# Reshaping a nanobody against a bacterial HEAT repeat protein

One arginine, on a loop of the target, meets two of the nanobody's binding loops at once. Around it lies a site where aspartates mingle with hydrophobic side chains. The target is a bacterial HEAT repeat domain-containing protein, possibly just one domain of it. All structures and binding effects here are calculated, and only experiments could confirm them.

Target sequence: MKFKNAFAPTEDELREWAKDPDAEYPDEMSQDWDLILADFDMAPTLITLACEESPNRKFFISCLYILAGDCVRVGVRKAAIEKVENLFKLVPKDAPKDLQLWIKRSQILFEQPSSYEYQGWGYGDLAYNSDT

Starting nanobody: EVQLVESGGGLVQAGESLRLSCAASGSIEGYGEIGWYRQPPGKQREGVAAIFIGMTPRYAESVKGRFAISKANAKNTVYLQMNSLRPEDTAVYYCKVKIAGESYWGQGTQVTVSS

This is the structural model for those sequences.
Amino acid sequence: MKFKNAFAPTEDELREWAKDPDAEYPDEMSQDWDLILADFDMAPTLITLACEESPNRKFFISCLYILAGDCVRVGVRKAAIEKVENLFKLVPKDAPKDLQLWIKRSQILFEQPSSYEYQGWGYGDLAYNSDT
Amino acid sequence: EVQLVESGGGLVQAGESLRLSCAASGSIEGYGEIGWYRQPPGKQREGVAAIFIGMTPRYAESVKGRFAISKANAKNTVYLQMNSLRPEDTAVYYCKVKIAGESYWGQGTQVTVSS
């Protein structure tokens, strides 16, 4: 599919993309699309789509890992941490287990910022390694 | 909070070059995204170039090979070198930085490329 603006996709465009198991990142984004979408303006949409069943839903969780990790990557940013903690309130009690794990891991990270590691948080790879 | 002020825009003819500058009110070291966006007349804002921390610079396909983003951390300044300008590059150009999910934008500078 083609996005009207891949730097600012709509929720409906992302939902359509998420349902296509053969979907590729937009040509202009390559491997950096998760970094662009890891934004507080996008975060409610990311949570909504992470709760919906789709082949590509873990991509939205990877964006959420990047968002939370960035709160401690360059010093501890307490105001940003509070914003992420407010996002936890948007996650339904019956949300998918990997999204619930994102909350638990983020809380541990905020208590122990030295546990930050770039591959899991900076690339968001923890979203793909959520089997316990 | 950081404030960003763009400069260096203007009216040029196709094939000419411009260099945009973006002065930040504080350090831009450690920002996860530092970039340039543009809004063409009557269109939505679109990404032009970005530096993501730990990554090589990224460019929109329409500007690859013609534009170059750079930064000078000691001067808290971001640059966009725009070569071989085309009329379709006409837009308001915005500097952006992002950290911890928060985006900070400049006011924009107008670039007009005449044929």

Numbering is sequential along each chain, with no antibody scheme. Each step makes replacements in the incumbent, the best nanobody so far, and is compared with it.

## Step 1: arginine 58 to tyrosine

Arg58, in the binder's CDR2 loop, rests against the target's Asp32 and forms a salt bridge with it. With tyrosine here, predicted binding is improved, and this design becomes the incumbent.

Tyr58 lies against the target's Phe7, Glu28 and Met29. A ring on this largely hydrophobic patch seems to be worth more than the exposed salt bridge.

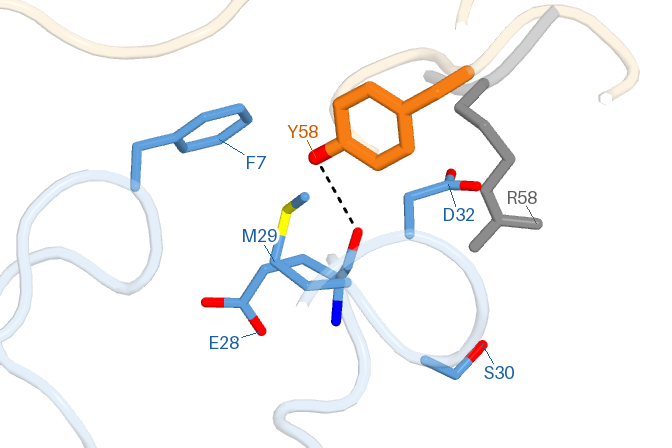
Arginine 58 to tyrosine near target Phe7, Glu28, Met29 and Asp32, with the old side chain gray, the new one orange and target residues blue. Each close-up shows one of several predicted models, with close polar atoms joined by dashes; the discussion ignores those that don't recur across predictions.

## Step 2: threonine 56 to asparagine

Thr56, in CDR2, has no consistent contact with the target. Asparagine leaves predicted binding essentially unchanged, and the incumbent stays.

Asn56 finds no lasting partner either, which probably explains the indifference.

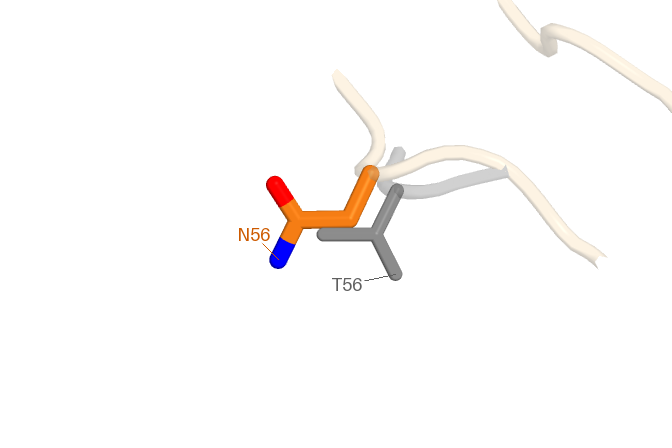
Threonine 56 to asparagine, with no target residue close enough to draw.

## Step 3: isoleucine 99 to leucine

Ile99, in CDR3, leans on the target's Arg77. Leucine is expected to hurt binding badly and is not kept.

Leu99 touches both Val74 and Arg77, but the binder's Tyr31 and Ile53 lose hold of target Arg73, and Tyr58 leaves Phe7. Despite some gains along CDR3, the altered branching may shift how this particular design sits.

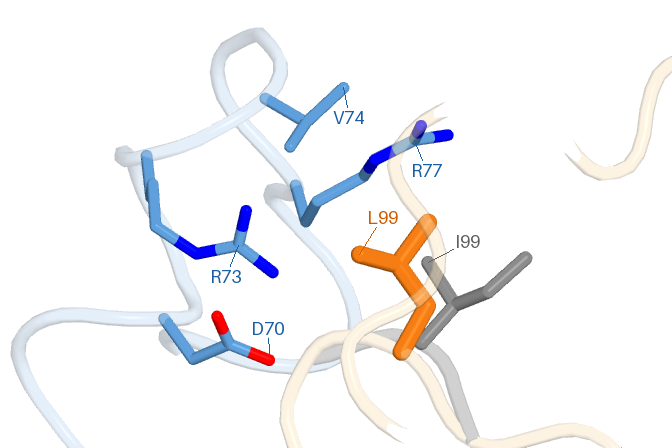
Isoleucine 99 to leucine beside target Asp70, Arg73, Val74 and Arg77.

## Step 4: phenylalanine 52 to tyrosine, isoleucine 53 to valine

In CDR2, Phe52 nestles against the target's Asp32, Leu35 and Ile36, while Ile53 rests on Arg73. Computed binding goes down sharply, so the incumbent stands.

Tyr52 keeps Leu35 and Ile36 but loses Asp32, the shorter Val53 only grazes Arg73, and Tyr58 comes off Phe7. Both replacements appear to loosen the fit, though their shares cannot be separated here.

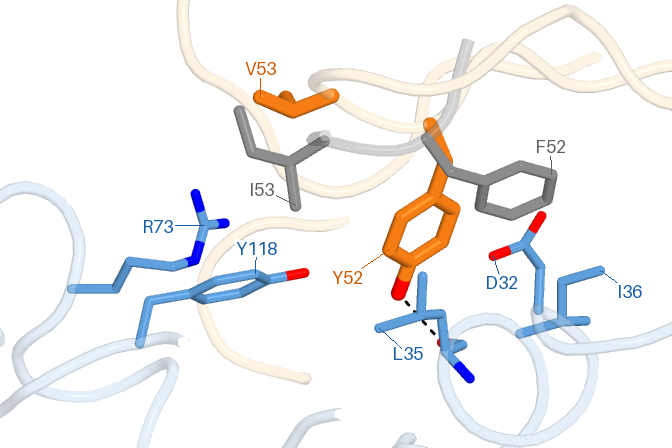
Phenylalanine 52 to tyrosine and isoleucine 53 to valine, with target Asp32, Leu35, Ile36 and Arg73.

## Step 5: tyrosine 31 to arginine, glycine 32 to leucine, serine 103 to glutamate

In CDR1, Tyr31 makes a backbone hydrogen bond to the target's Arg73, which Gly32 just brushes. Ser103, in CDR3, hydrogen-bonds to target Asp39. The trio is predicted to diminish binding greatly and is dropped.

No reliable complex emerges. Repulsion is a plausible cause, with Arg31 near Arg73 and Glu103 near Asp39, but no single replacement can be blamed.

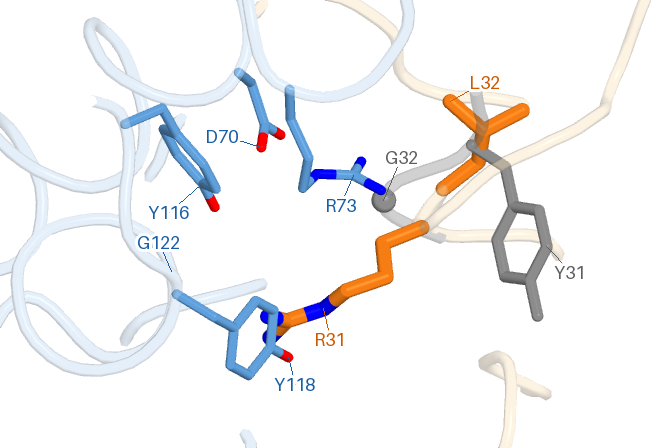
Tyrosine 31 to arginine and glycine 32 to leucine, laid onto the earlier design's pose near target Asp70, Arg73 and Tyr118.

## Step 6: glycine 54 to leucine, glycine 101 to tyrosine, glutamate 102 to valine

Gly54, in CDR2, skims the target's Tyr118 and Tyr123. In CDR3, Gly101 hydrogen-bonds backbone to backbone with target Phe40, and Glu102 forms a salt bridge with Lys83. Predicted binding is heavily reduced, and the incumbent remains.

The variant's placement is uncertain. Where backbones meet so closely, a ring at 101 may not fit, although the other replacements could contribute.

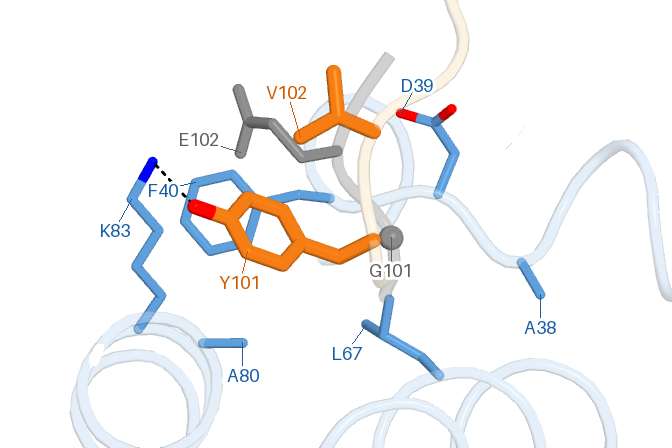
Glycine 101 to tyrosine and glutamate 102 to valine near target Phe40, Leu67 and Lys83.

## Step 7: phenylalanine 52 to tyrosine, isoleucine 99 to serine, glycine 101 to alanine

Phe52 covers the target's Asp32, Leu35 and Ile36, Ile99 meets Arg77, and Gly101 pairs with Phe40. These replacements are expected to reduce affinity severely and are discarded.

The model finds no convincing arrangement. Serine gives up hydrophobic surface, while tyrosine and alanine add atoms at close contacts, so any of them might be responsible.

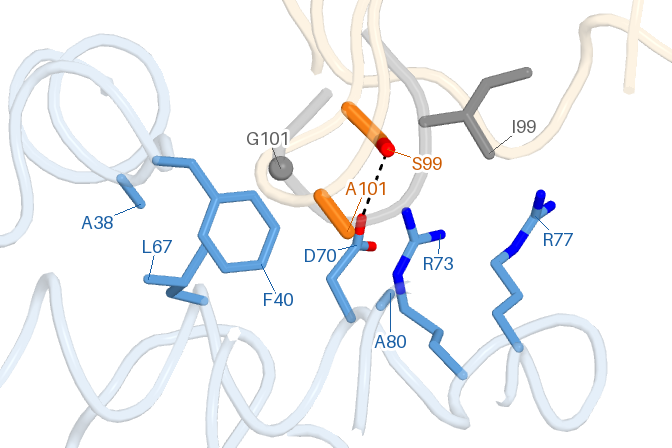
Glycine 101 to alanine and isoleucine 99 to serine near target Phe40, Leu67 and Arg77.

## Step 8: glycine 30 to glutamate

Gly30, in CDR1, hydrogen-bonds through its backbone to the target's Arg73. With glutamate, computed binding goes down steeply, and the incumbent holds.

Glu30 touches target Val74 and gains a salt bridge with Arg77, yet both Gly30's and Tyr31's backbone bonds to Arg73 disappear. The new charge pair apparently cannot repay their loss.

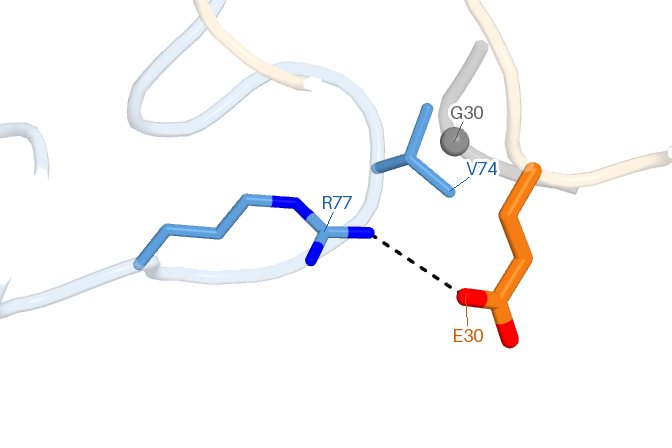
Glycine 30 to glutamate beside target Val74 and Arg77.

## Step 9: phenylalanine 52 to tyrosine

The binder's Phe52, seated on target Asp32, Leu35 and Ile36, now changes alone. Tyrosine is expected to hurt binding greatly and is rejected.

One added hydroxyl leaves the complex without a dependable pose, perhaps because it is hard to accommodate in this snug, partly greasy spot. This replacement could by itself account for steps 4 and 7.

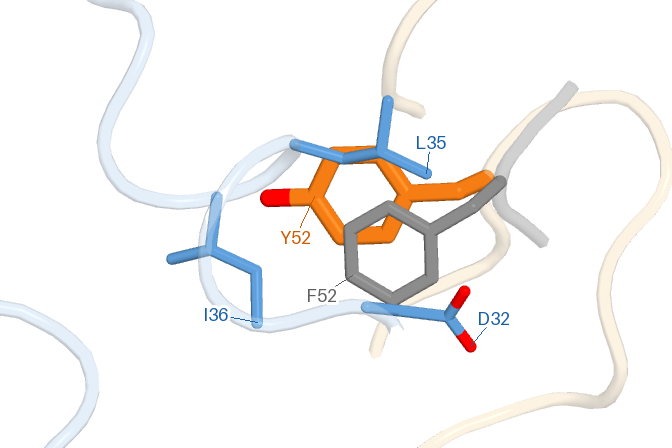
Phenylalanine 52 to tyrosine against target Asp32, Leu35 and Ile36.

## Step 10: glycine 32 to leucine, glycine 54 to asparagine, serine 103 to asparagine

The binder's Gly32 and Gly54 only brush the target, at Arg73 and at Tyr118 and Tyr123 respectively, while Ser103 bonds to Asp39. The set is predicted to boost binding, and all three enter the incumbent.

Leu32 reaches target Leu35, Ile66 and Asp70, Asn54 hydrogen-bonds to Asp32, and Asn103 keeps the Asp39 bond. Filling unused space and giving an aspartate a partner probably outweigh a few lost backbone bonds, though the credit cannot be divided. Leu32 also appears in step 5, which suggests its companions cause the trouble there.

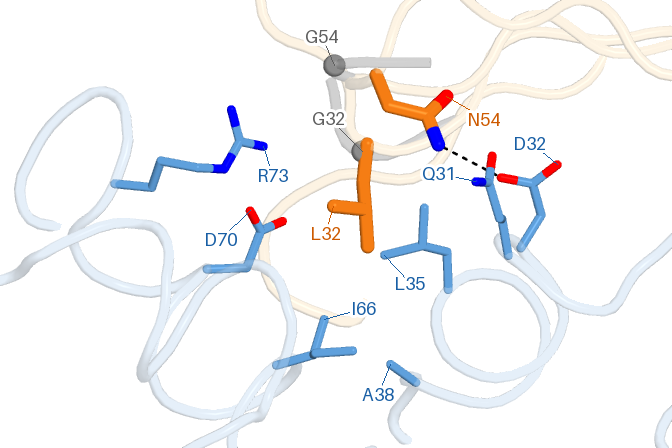
Glycine 32 to leucine and glycine 54 to asparagine, with target Asp32, Leu35, Ile66 and Asp70.

## Step 11: tyrosine 31 to leucine, isoleucine 53 to leucine, glycine 101 to lysine

Tyr31 now just grazes the target's Arg73, Ile53 rests on it, and Gly101 bonds to Phe40. Predicted binding is drastically reduced, so nothing carries forward.

There is no trustworthy pose to inspect. Crowding at 101 is again a suspect, but the two leucines cannot be cleared.

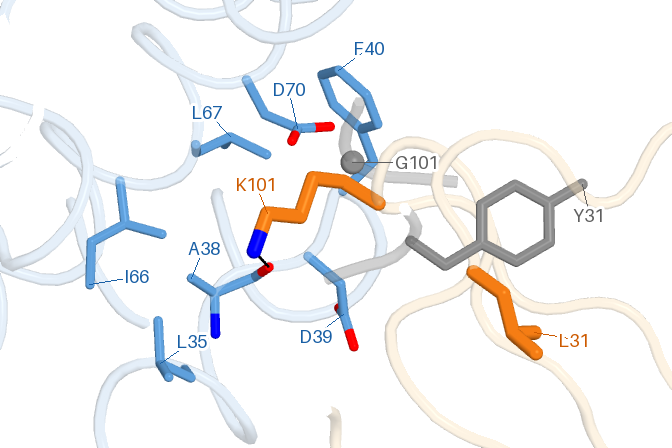
Glycine 101 to lysine and tyrosine 31 to leucine, with target Leu35, Phe40, Leu67 and Asp70.

## Step 12: phenylalanine 52 to asparagine, tyrosine 58 to tryptophan

Phe52 sits on the target's Asp32, Leu35 and Ile36, and Tyr58 on Phe7, Glu28 and Met29. The pair is expected to reduce affinity and is set aside.

Asn52 hydrogen-bonds to Asp32 but abandons Leu35 and Ile36, while Trp58 keeps Phe7 and Met29 and loses Glu28. The lost hydrophobic cover is a likely cost, though neither replacement is tested alone.

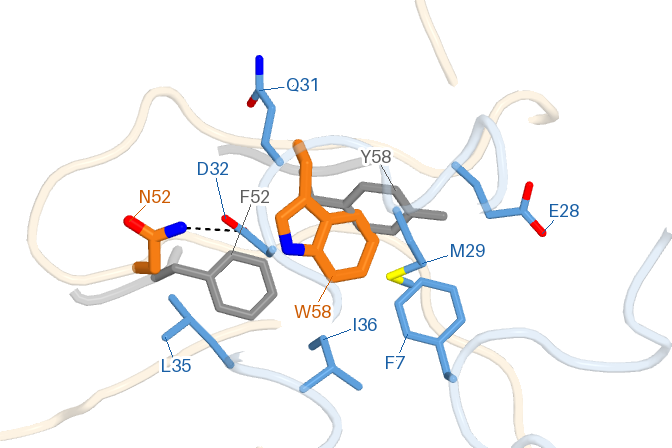
Tyrosine 58 to tryptophan and phenylalanine 52 to asparagine, with target Phe7, Met29, Asp32, Leu35 and Ile36.

## Step 13: asparagine 54 to lysine, glycine 101 to lysine, asparagine 103 to serine

Asn54, Gly101 and Asn103 hydrogen-bond to the target's Asp32, Phe40 and Asp39, respectively. Computed binding goes down a long way, and the incumbent is retained.

The variant cannot be placed with confidence. Serine serves at 103 in earlier incumbents, so suspicion falls on the lysines, especially the one at the tight backbone contact with Phe40.

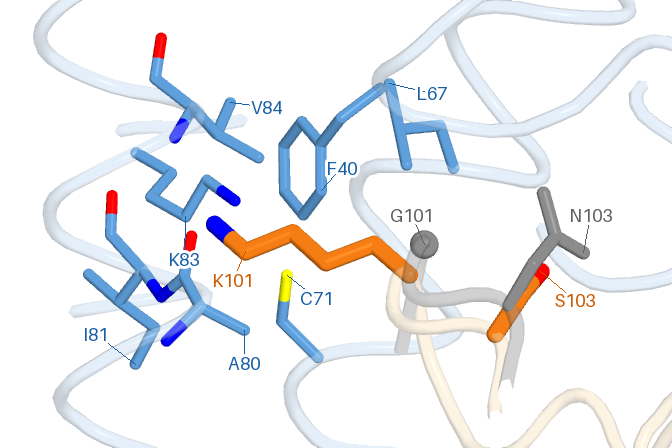
Glycine 101 to lysine and asparagine 103 to serine, laid onto the earlier design's pose near target Phe40, Leu67 and Lys83.

## Step 14: threonine 56 to glutamate, lysine 98 to phenylalanine, glutamate 102 to tryptophan

Thr56 has no regular partner. Lys98, in CDR3, bonds to the backbone of target Leu35 and Ile36 and forms a salt bridge with Asp39, while Glu102 touches Phe40 and pairs with Lys83. The combination is predicted to diminish binding severely and goes no further.

No credible complex forms in the model. Aromatic rings cannot reproduce either salt bridge, and losing lysine's hydrogen bonds probably adds to the cost.

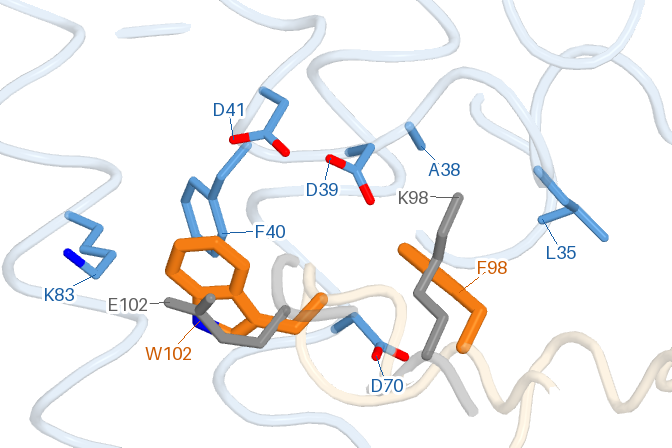
Lysine 98 to phenylalanine and glutamate 102 to tryptophan near target Leu35, Asp39, Phe40 and Lys83.

## Step 15: asparagine 54 to aspartate, methionine 55 to glycine, isoleucine 99 to leucine

Asn54 bonds to the target's Asp32, neighboring Met55 has no stable contact, and Ile99 lies on Val74 and Arg77. Predicted binding is about the same, so the incumbent stays.

Asp54 puts a like charge beside Asp32, and Leu99 keeps isoleucine's partners. The contacts do not explain why this is tolerated. Given step 3, leucine's effect seems to depend on the surrounding sequence.

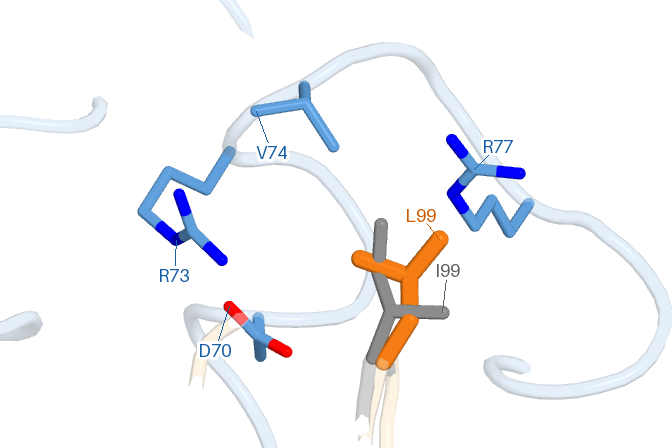
Isoleucine 99 to leucine, shown with target Asp70, Arg73, Val74 and Arg77.

## Step 16: isoleucine 34 to valine, tyrosine 58 to phenylalanine

Ile34, in CDR1, makes no sustained target contact, and Tyr58 covers target Phe7, Glu28 and Met29. The pair is expected to enhance affinity, and both join the incumbent.

Phe58 keeps the same partners and Val34 still has none, so the contacts leave the gain unexplained. The patch may prefer a ring without a hydroxyl, or valine may subtly adjust the nanobody's own packing.

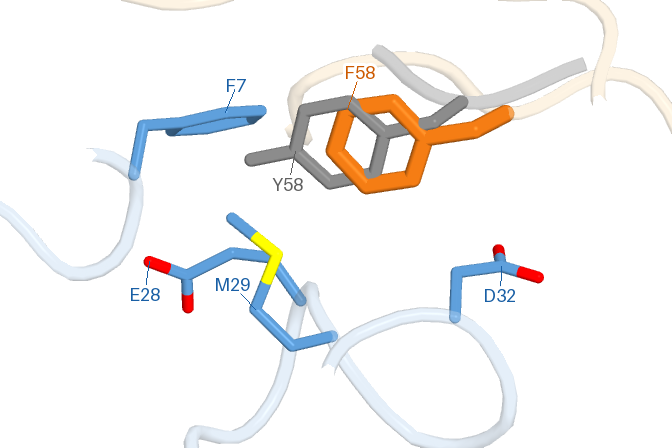
Tyrosine 58 to phenylalanine beside target Phe7, Glu28 and Met29.

## Step 17: leucine 32 to proline, isoleucine 99 to valine, glycine 101 to isoleucine

Leu32 meets the target's Ile66 and Asp70, Ile99 meets Val74 and Arg77, and Gly101 bonds to Phe40. Predicted binding is greatly reduced, and the variant is dropped.

Its pose is unresolved. Proline may distort CDR1, valine has less reach, and isoleucine may crowd the backbone contact with Phe40.

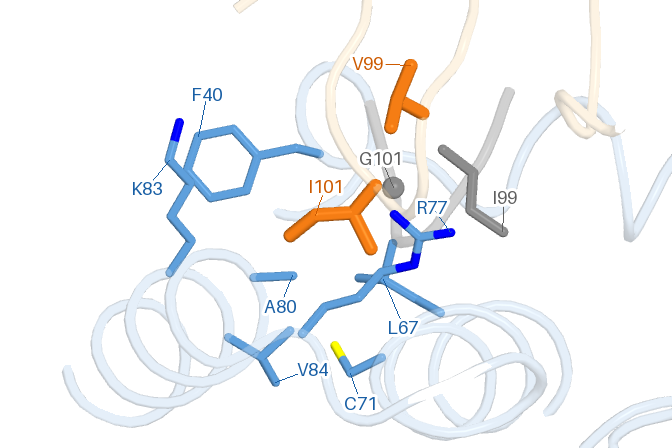
Glycine 101 to isoleucine and isoleucine 99 to valine near target Phe40, Leu67 and Arg77.

## Step 18: glycine 30 to asparagine, glutamate 102 to valine

Gly30 bonds to the target's Arg73, while Glu102 touches Phe40 and pairs with Lys83. Computed binding goes down, leaving the incumbent in place.

Asn30 preserves the backbone bond and adds Val74, and the binder's Asn103 gains a bond to Asp41. Val102 still touches Phe40 but cannot form the salt bridge, the likeliest cost, although the two replacements are not separated.

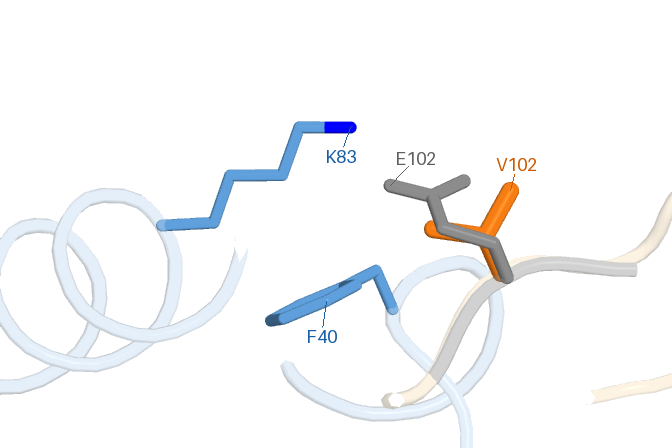
Glutamate 102 to valine beside target Phe40 and Lys83.

## The best design

The incumbent from step 16 is best overall, with a confidently modelled interface and far better predicted binding than the start. It carries Leu32, Val34, Asn54, Phe58 and Asn103.

Final nanobody: EVQLVESGGGLVQAGESLRLSCAASGSIEGYLEVGWYRQPPGKQREGVAAIFINMTPFYAESVKGRFAISKANAKNTVYLQMNSLRPEDTAVYYCKVKIAGENYWGQGTQVTVSS

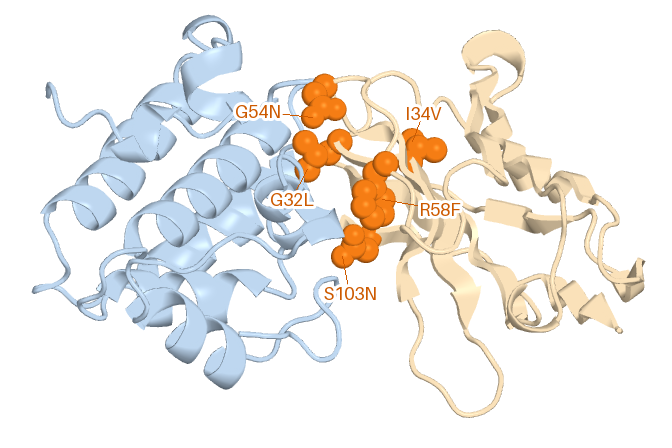
The whole final complex, with the target pale blue, the binder pale orange and side chains that differ from the start as orange spheres.

## What this target wants from a binder

The predictions favor hydrophobic side chains at several binder positions: phenylalanine at 52 on target Leu35 and Ile36, phenylalanine at 58 on Phe7 and Met29, leucine at 32 on Ile66, and isoleucines at 53 and 99 against Arg73 and Arg77. Framework Tyr37 and Arg45, never varied, also meet target Phe7 and Asn5.

The favored polar arrangement pairs binder Lys98 with Asp39 and the nearby target backbone, and Glu102 with Lys83. Neutral hydrogen-bonding side chains at 54 and 103 suit the target's Asp32 and Asp39. Glycine looks safest at 30 and 101, where the backbone makes the contact. Every variant altering 101 fares far worse in the models, though always alongside other replacements.

The predictions argue against tyrosine at 52, glutamate at 30, and trading CDR3's charged residues for hydrophobic ones. Here, a new salt bridge or hydrogen bond is not expected to help if it costs established backbone bonds or hydrophobic cover without restoring the fit.